# Nanobody mutations against Cuneatibacter caecimuris aspartate dehydrogenase

The target is aspartate dehydrogenase from Cuneatibacter caecimuris, or possibly one domain of it. The binder is a 114-residue nanobody.

Target sequence: MFGRRRKDQLKYDPAIQTPVLMISICTGEKTLGFRNKQTGETEQVACIRKDEELKELCRKFGIREEAIKKEW

Starting nanobody: QVQLVESGGGLVQVGGSLRLSCVVSGSNFLYVTIGWYRQAPGKRREMVADISFLDSTEYAGSVKGRFTISRDNAKKTSYLQMNNVKPEDTGVYYCRLKLKDGYWGQGTQVTVSS

The two are predicted to dock like this:
Amino acid sequence: MFGRRRKDQLKYDPAIQTPVLMISICTGEKTLGFRNKQTGETEQVACIRKDEELKELCRKFGIREEAIKKEW
Amino acid sequence: QVQLVESGGGLVQVGGSLRLSCVVSGSNFLYVTIGWYRQAPGKRREMVADISFLDSTEYAGSVKGRFTISRDNAKKTSYLQMNNVKPEDTGVYYCRLKLKDGYWGQGTQVTVSS
């Protein structure tokens, strides 16, 4: 186990995180986050207004769209 | 901790121009949507403009064609260019990170004089 990771880098690790799309019932606002599978803590990443924004984030982080859990 | 600091407010004549800046620290600026809001005395805070990380913009009808929002990712800064200002543009201008928890700056005063 060598080297030191930067603590402030935003990363998606599918081994320990689930991508979630949090949708507000009241406003319809969508927030993409990365949920830790053990702790349940969600790191908020981005507000999503258009499908193309979600697609670009999926491309950037290597997220399969079908793996995203939708939550209301 | 997330901080937003607005600057560039001041006195501007009707029909004039002013540029506001919002510097963001303590967050992942690259993927957030930045919003600008304003509040006149005795009124509710209202959205003025926002800009997504893909540079997609939205404007309130009252400022469309006169105001332009932009962002500079290298400086972690959003700009609000206010052109052809009107008396009704007077108020405190705030920037916001548009996330579920949302974070606000302290505000910068804009006063439009005739």

The site on the target includes a strand from Gln44 to Ile48, a loop carrying Arg49 and Lys50, and a helix presenting Glu53, Glu56, Leu57 and Phe61. At the start, the nanobody's CDR3 loop meets the strand, CDR2 meets the loop and helix, and CDR1 reaches the helix and the target's Leu10. Numbering is sequential along each chain and follows no antibody scheme.

All structures and outcomes here are computer predictions, with no laboratory measurement behind them. Each trial mutates the parent sequence, meaning the best design so far, and is compared with it.

## Trial 1: S52T

S52T is predicted to leave binding unchanged. In CDR2, Ser52 hydrogen-bonds to the target's Glu53, whereas threonine, with its extra methyl group, packs against it. The exchange appears even, and the parent keeps serine.

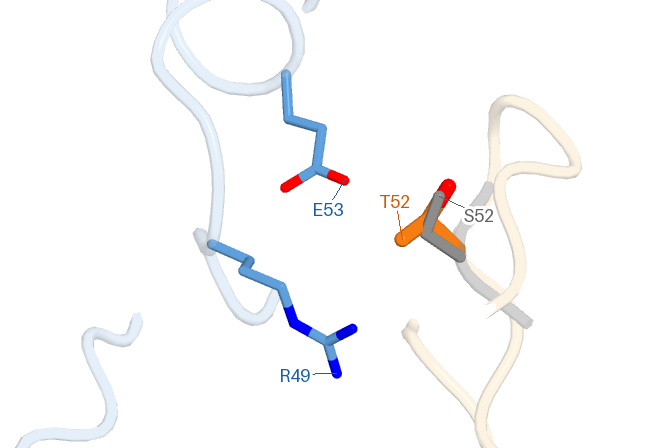
S52T beside the target's Arg49 and Glu53, with the old side chain gray, the new one orange and target residues blue. Only one of the repeated predictions is pictured each time, with dashes for its possible hydrogen bonds; a bond that most other predictions lack is treated as absent in the text.

## Trial 2: I51Y

Introducing I51Y is expected to lower binding. Ile51 of CDR2 only grazes the target's Arg49, and the tyrosine variant cannot be placed reliably. So slight a contact does not explain the loss, though a large ring might disturb the nanobody's own packing. Isoleucine stays.

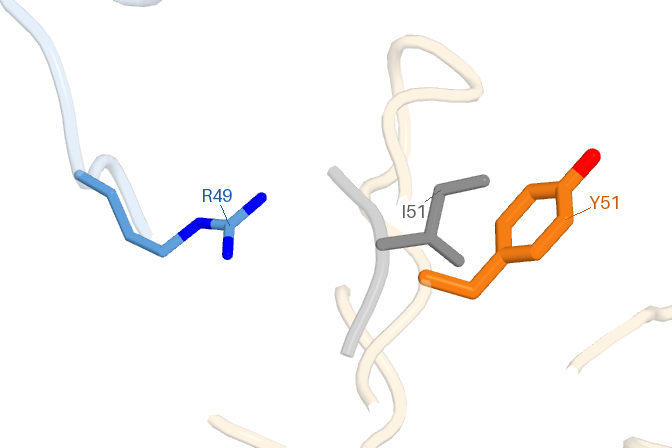
I51Y with the target's Arg49.

## Trial 3: Y31W, V32Y, D50Y and L54I

Given Y31W, V32Y, D50Y and L54I, the nanobody is predicted to bind worse. In the parent, Tyr31 rests on the target's Leu57 and Phe61, Val32 brushes Val45, Asp50 forms a salt bridge with Arg49, and Leu54 lies against Glu52, Glu53 and Glu56. The variant has no dependable pose and is dropped. Lost charge pairing or added bulk could be responsible.

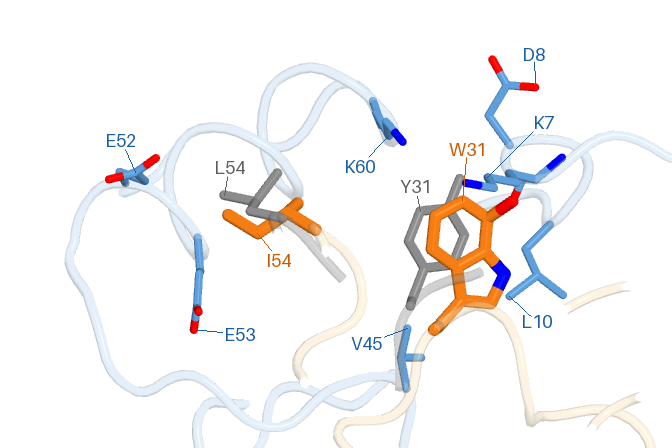
Y31W and L54I among target residues including Leu10, Val45, Glu52, Glu53 and Lys60.

## Trial 4: T33I

With T33I introduced, predicted affinity holds steady. Thr33 of CDR1 hardly reaches the target's Cys47, while the more hydrophobic isoleucine packs against it. The binder's Tyr31 also gains contact with the target's Ala46 and a backbone hydrogen bond to Cys47. These additions bring no clear benefit, so the parent is unchanged.

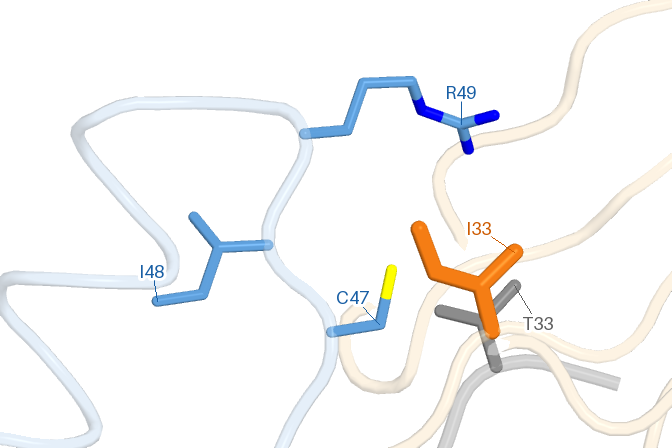
T33I near the target's Cys47, Ile48 and Arg49.

## Trial 5: F53T

Modelled binding moves downward after F53T. Phe53 of CDR2 lies along the target's helix at Glu53, Glu56 and Leu57, and with threonine the pose becomes uncertain. A small polar side chain probably cannot cover the surface that the ring does. Phenylalanine stays.

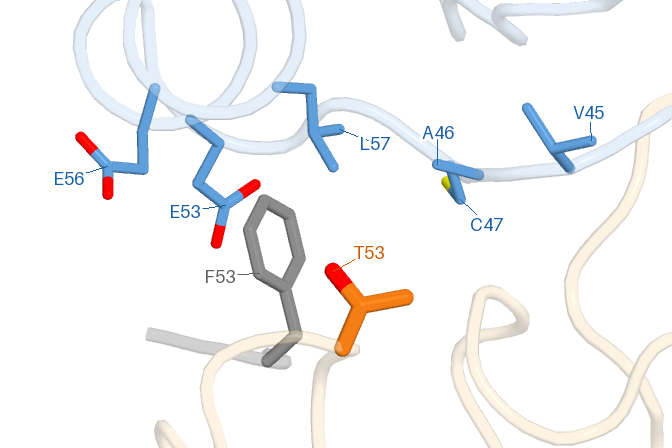
F53T with the target's Val45 to Cys47, Glu53, Glu56 and Leu57.

## Trial 6: D50K, I51V, S52K and S56R

With D50K, I51V, S52K and S56R, the predicted interaction is disfavoured. In the parent, Asp50 pairs with the target's Arg49, Ile51 grazes it, Ser52 hydrogen-bonds to Glu53, and Ser56 hydrogen-bonds to Arg49 and Lys50. No convincing complex emerges, and the set is dropped. New positive charges facing this basic loop plausibly cause repulsion, although no single mutation can be blamed.

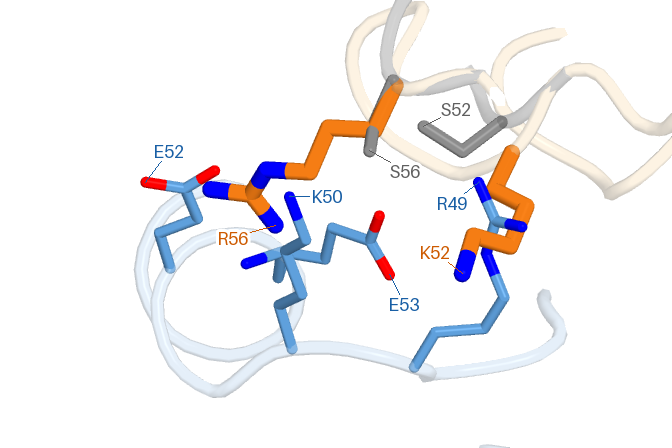
S56R and S52K, laid onto the parent's pose, near the target's Arg49, Lys50, Glu52 and Glu53.

## Trial 7: V32M

V32M leaves computed binding about the same. Val32 of CDR1 only skims the target's Val45, and the longer methionine packs against it. This hydrophobic contact seems to add little, and valine stays.

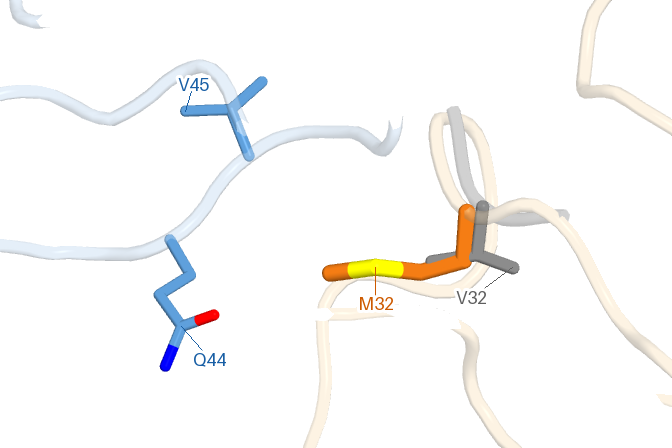
V32M beside the target's Gln44 and Val45.

## Trial 8: D101E

Introducing D101E is predicted to leave binding intact. Asp101 of CDR3 hydrogen-bonds to the target's Gln44. Glutamate, one carbon longer, packs on that residue and makes a hydrogen bond involving the backbone. Either acid appears to fit, and the parent keeps aspartate.

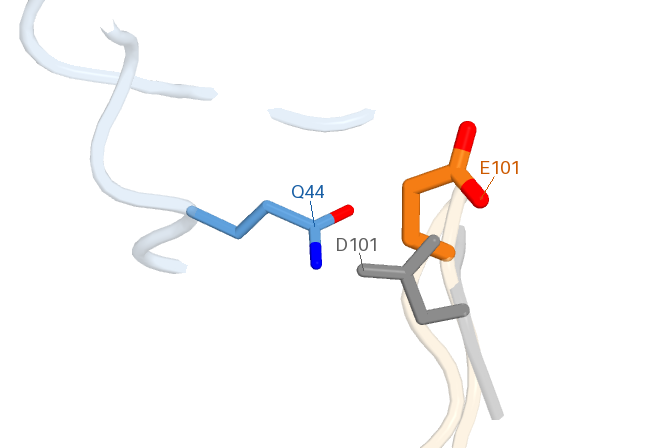
D101E with the target's Gln44.

## Trial 9: T33I, S52T, E58Q and K100W

Given T33I, S52T, E58Q and K100W, the nanobody is expected to bind better, and this variant becomes the parent.

Where Thr33 only grazed the target's Cys47, Ile33 packs on Glu29, Cys47 and Ile48. Thr52 keeps serine's hydrogen bond to the target's Glu53 and packs on both it and Arg49. Gln58 stays against the target's Arg49 but gives up glutamate's salt bridge. Trp100 retains lysine's backbone hydrogen bond to the target's Gln44 and spreads its ring over Met22, Thr31, Thr42 and Gln44.

Elsewhere, the binder's Tyr31 gains the contacts seen in trial 4, its Asp101 loses a hydrogen bond, and its Asp50 approaches the target's like-charged Glu29. T33I and S52T are each neutral alone, so the gain may come from the other mutations or from the combination.

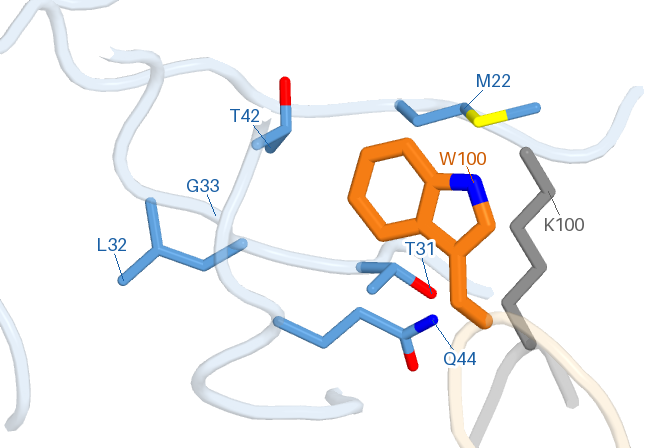
K100W among target residues including Met22, Thr31, Thr42 and Gln44.

## Trial 10: I33V

With I33V introduced, predicted affinity falls sharply. Ile33 packs on the target's Glu29, Cys47 and Ile48, whereas valine, one carbon shorter, yields no trustworthy pose. This parent may depend on isoleucine's reach, although the starting design manages with the similarly small threonine. Isoleucine stays.

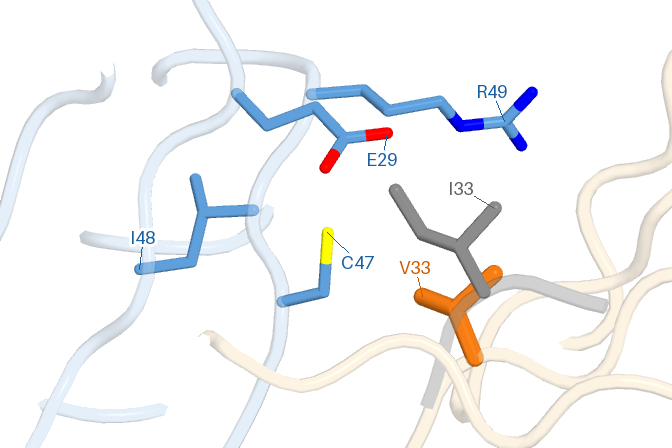
I33V near the target's Glu29, Cys47, Ile48 and Arg49.

## Trial 11: D50Q

Modelled binding moves far downward after D50Q. Asp50 forms a salt bridge with the target's Arg49 while sitting close to Glu29, and neutral glutamine leaves the pose unresolved. The salt bridge probably outweighs any repulsion from that glutamate, which also fits the losses in the sets containing D50Y and D50K. Aspartate stays.

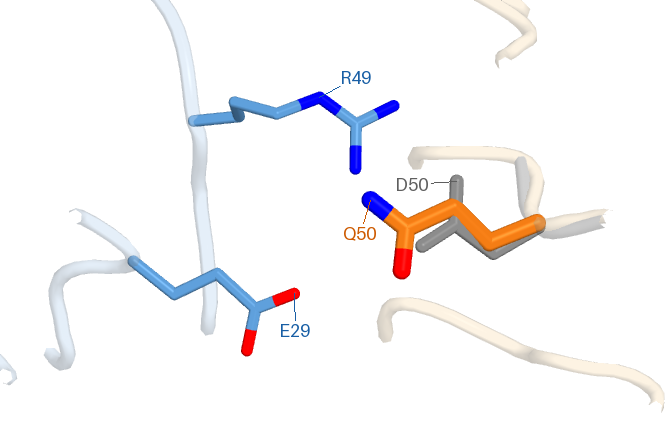
D50Q, laid onto the parent's pose, with the target's Glu29 and Arg49.

## Trial 12: W100L

Under W100L, the predicted interaction is essentially unaffected. Leucine keeps the backbone hydrogen bond and packing at the target's Gln44 but loses tryptophan's contacts with Met22, Thr31 and Thr42. The binder's Leu99 also slips off that glutamine. The ring's broad coverage therefore seems dispensable, though the parent retains it.

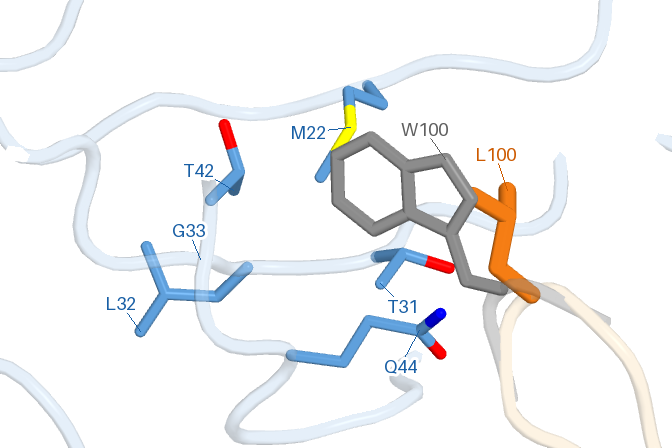
W100L among target residues including Met22, Thr31, Thr42 and Gln44.

## Trial 13: Y31M, L54P, L99F and W100R

Together, Y31M, L54P, L99F and W100R greatly weaken predicted binding. In the parent, Tyr31 contacts the target's Ala46, Cys47, Leu57, Lys60 and Phe61, and Leu54 meets Glu53 and Glu56. Leu99 lies on the target's Gln44 and Ala46, with Trp100 alongside. The variant cannot be positioned with confidence and is dropped. Since all three CDRs change, the cause is unclear.

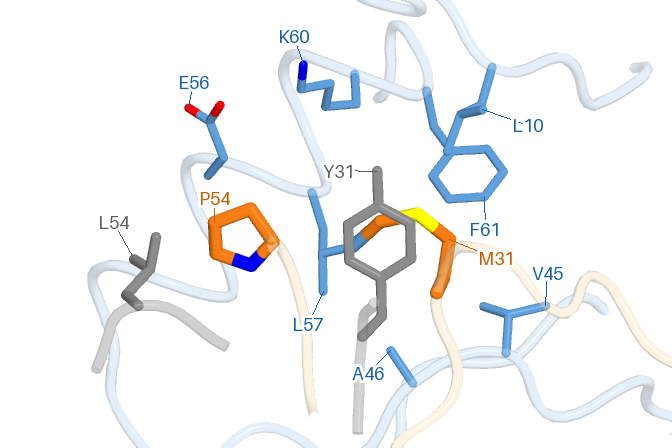
Y31M and L54P with target residues including Ala46, Glu56, Leu57, Lys60 and Phe61.

## Trial 14: F53L

Introducing F53L is expected to lower binding substantially. Phe53 now packs on the target's Ile48, Glu53 and Leu57, and leucine gives no reliable complex. Taken with F53T, this suggests that hydrophobicity alone is insufficient and that the ring's size or flat shape matters. Phenylalanine stays.

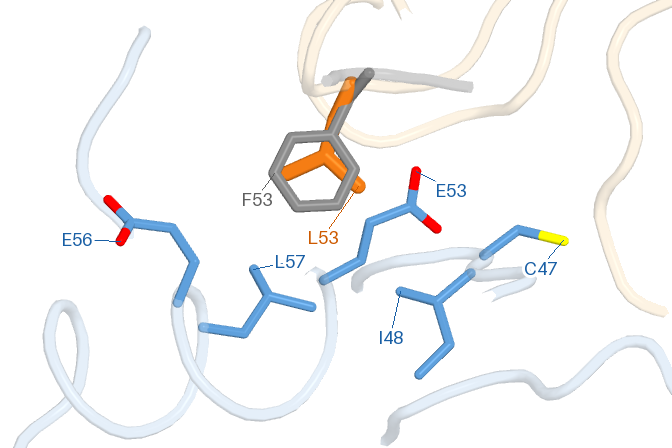
F53L near the target's Cys47, Ile48, Glu53, Glu56 and Leu57.

## Trial 15: N28M, Y31R, L54Y and K98H

Given N28M, Y31R, L54Y and K98H, the nanobody is predicted to bind worse, and in a different pose.

Asn28 brushes the target's Leu10, while Met28 finds no stable partner. Arg31 abandons tyrosine's site around the target's Leu57 and Phe61 for a salt bridge to Glu43 and a backbone bond to Gln44. Tyr54 leaves leucine's place on the target's helix for Leu10 and Glu43. His98 trades lysine's salt bridge with the target's Glu29 for contacts with Thr31, Gln44 and Cys47. The new contacts apparently do not replace the old, and the set is dropped.

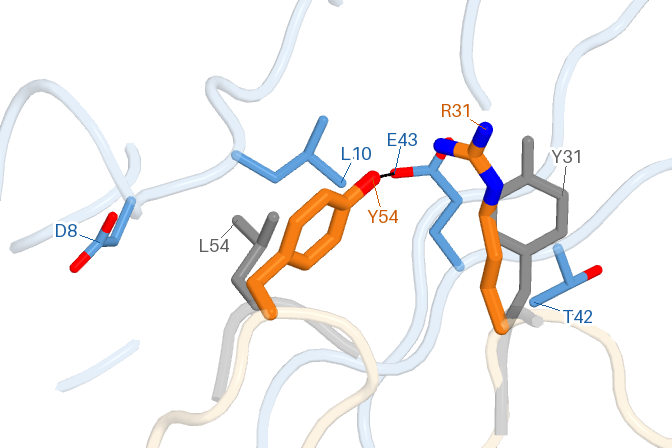
Y31R and L54Y, with the parent laid onto the new pose, near the target's Asp8, Leu10, Thr42 and Glu43.

## Trial 16: Y31Q

With Y31Q introduced, computed affinity falls steeply. Tyr31 packs on the target's Ala46, Leu57, Lys60 and Phe61, and its backbone bonds to that of Cys47. With glutamine, no pose is convincing. A flexible polar side chain probably fills this largely hydrophobic patch poorly. Sets placing tryptophan, methionine or arginine here also lose, and tyrosine stays.

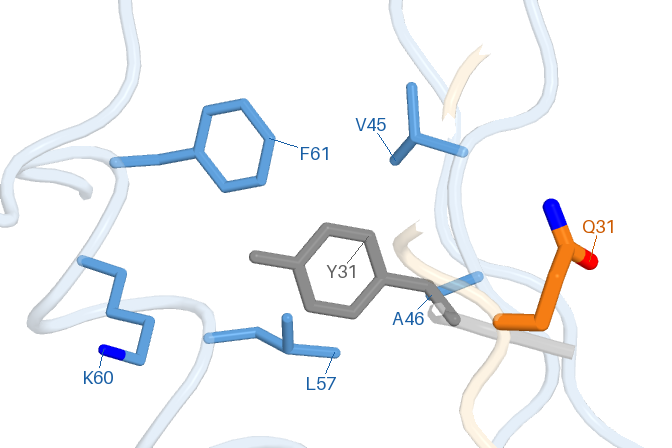
Y31Q with the target's Val45, Ala46, Leu57, Lys60 and Phe61.

## Trial 17: V32P

Modelled binding moves upward after V32P, which enters the parent sequence. Valine and proline both merely graze the target's Cys47, so the changes lie elsewhere. The binder's Leu30 now packs on the target's Val45, and its Tyr31 forms a backbone hydrogen bond there. Its Ile33 shifts from the target's Ile48 to Arg49, and its Ser56 releases Lys50. Proline restricts the backbone and may hold CDR1 in a helpful shape, which valine and methionine would not enforce.

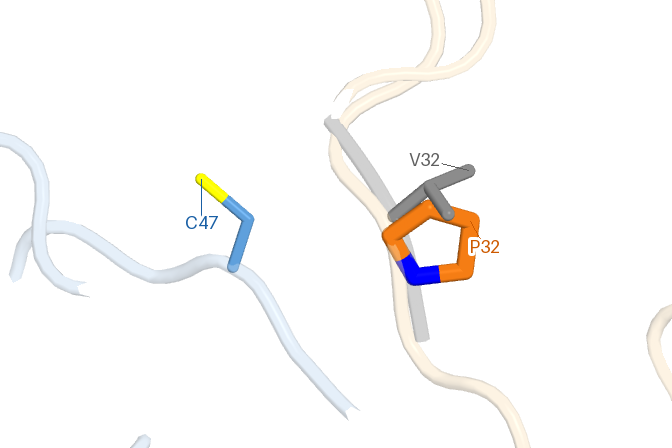
V32P beside the target's Cys47.

## Trial 18: L30E

Under L30E, the predicted interaction is strongly favoured, and the mutation is carried forward. Leu30 of CDR1 packs on the target's Val45, but glutamate has no lasting target contact. The binder's Asn28 and Tyr31 now pack on the target's Leu10, and Asn28 hydrogen-bonds to the Val45 backbone as Tyr31 lets go of it. The binder's Ile33 and Trp100 lose packing on the target's Glu29 and Gln44, respectively.

Glutamate may prefer to face solvent and so let the loop resettle, but the contacts do not fully explain a gain this large.

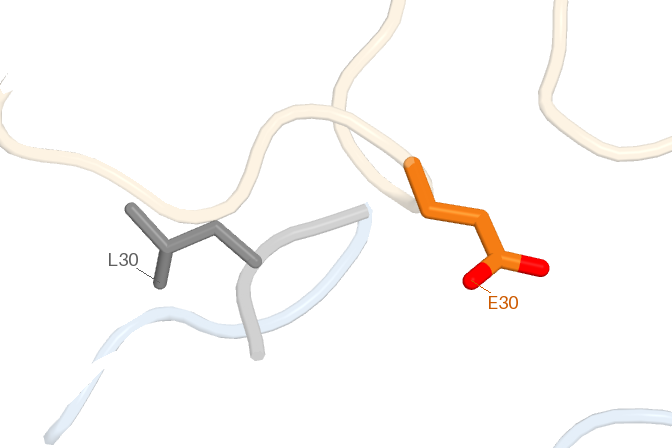
L30E, with the parent laid onto the new pose and no target residue near enough to draw.

## Trial 19: N28T, T52D, L99W and D101N

Together, N28T, T52D, L99W and D101N markedly weaken predicted binding. In the parent, Asn28 holds the target's Leu10 and Val45, Thr52 hydrogen-bonds to Glu53, Leu99 packs on Thr31 and Gln44 to Ala46, and Asp101 bonds to Gln44. The variant has no credible pose and is dropped. Asp52 might repel the target's Glu53 and Trp99 might crowd the strand, but neither is tested alone.

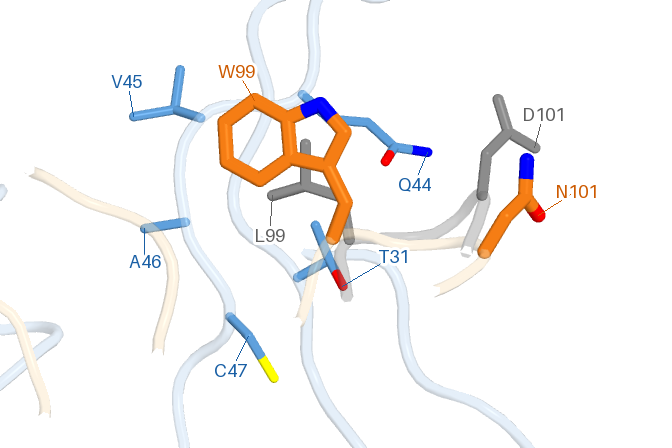
L99W and D101N with the target's Thr31 and Gln44 to Cys47.

## The resulting design

The best design is that of trial 18, carrying L30E, V32P, T33I, S52T, E58Q and K100W. It is predicted to bind far better than the starting nanobody, with a confidently modelled interface.

Final sequence: QVQLVESGGGLVQVGGSLRLSCVVSGSNFEYPIIGWYRQAPGKRREMVADITFLDSTQYAGSVKGRFTISRDNAKKTSYLQMNNVKPEDTGVYYCRLKLWDGYWGQGTQVTVSS

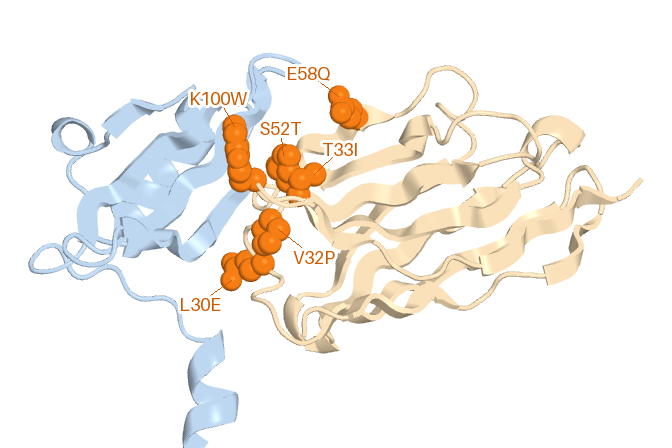
The final complex, with the target pale blue, the binder pale orange and side chains that differ from the start as orange spheres.

## What this target wants from a binder

The predictions favour aromatic rings against the target's helix: binder Tyr31 on the patch around Leu57 and Phe61, and binder Phe53 on Ile48, Glu53, Glu56 and Leu57. They also favour an acid at binder position 50, paired with the target's Arg49, and isoleucine at binder position 33, against Cys47. In CDR1, Pro32 and Glu30 help while making little or no contact, probably by shaping the loop.

CDR3 holds the target's Thr31 and Gln44 to Ala46 through packing and backbone hydrogen bonds, while its Lys98 pairs with the target's Glu29. There is some latitude: in the parents tested, binder position 100 accepts tryptophan or leucine, 101 either acid, and 52 serine or threonine.

The predictions argue against giving up the binder's rings at 31 and 53, neutralising Asp50, shortening Ile33 or placing tyrosine at 51. Clustering positive charges opposite the target's Arg49 and Lys50 also looks unfavourable, though that evidence comes only from combined mutations.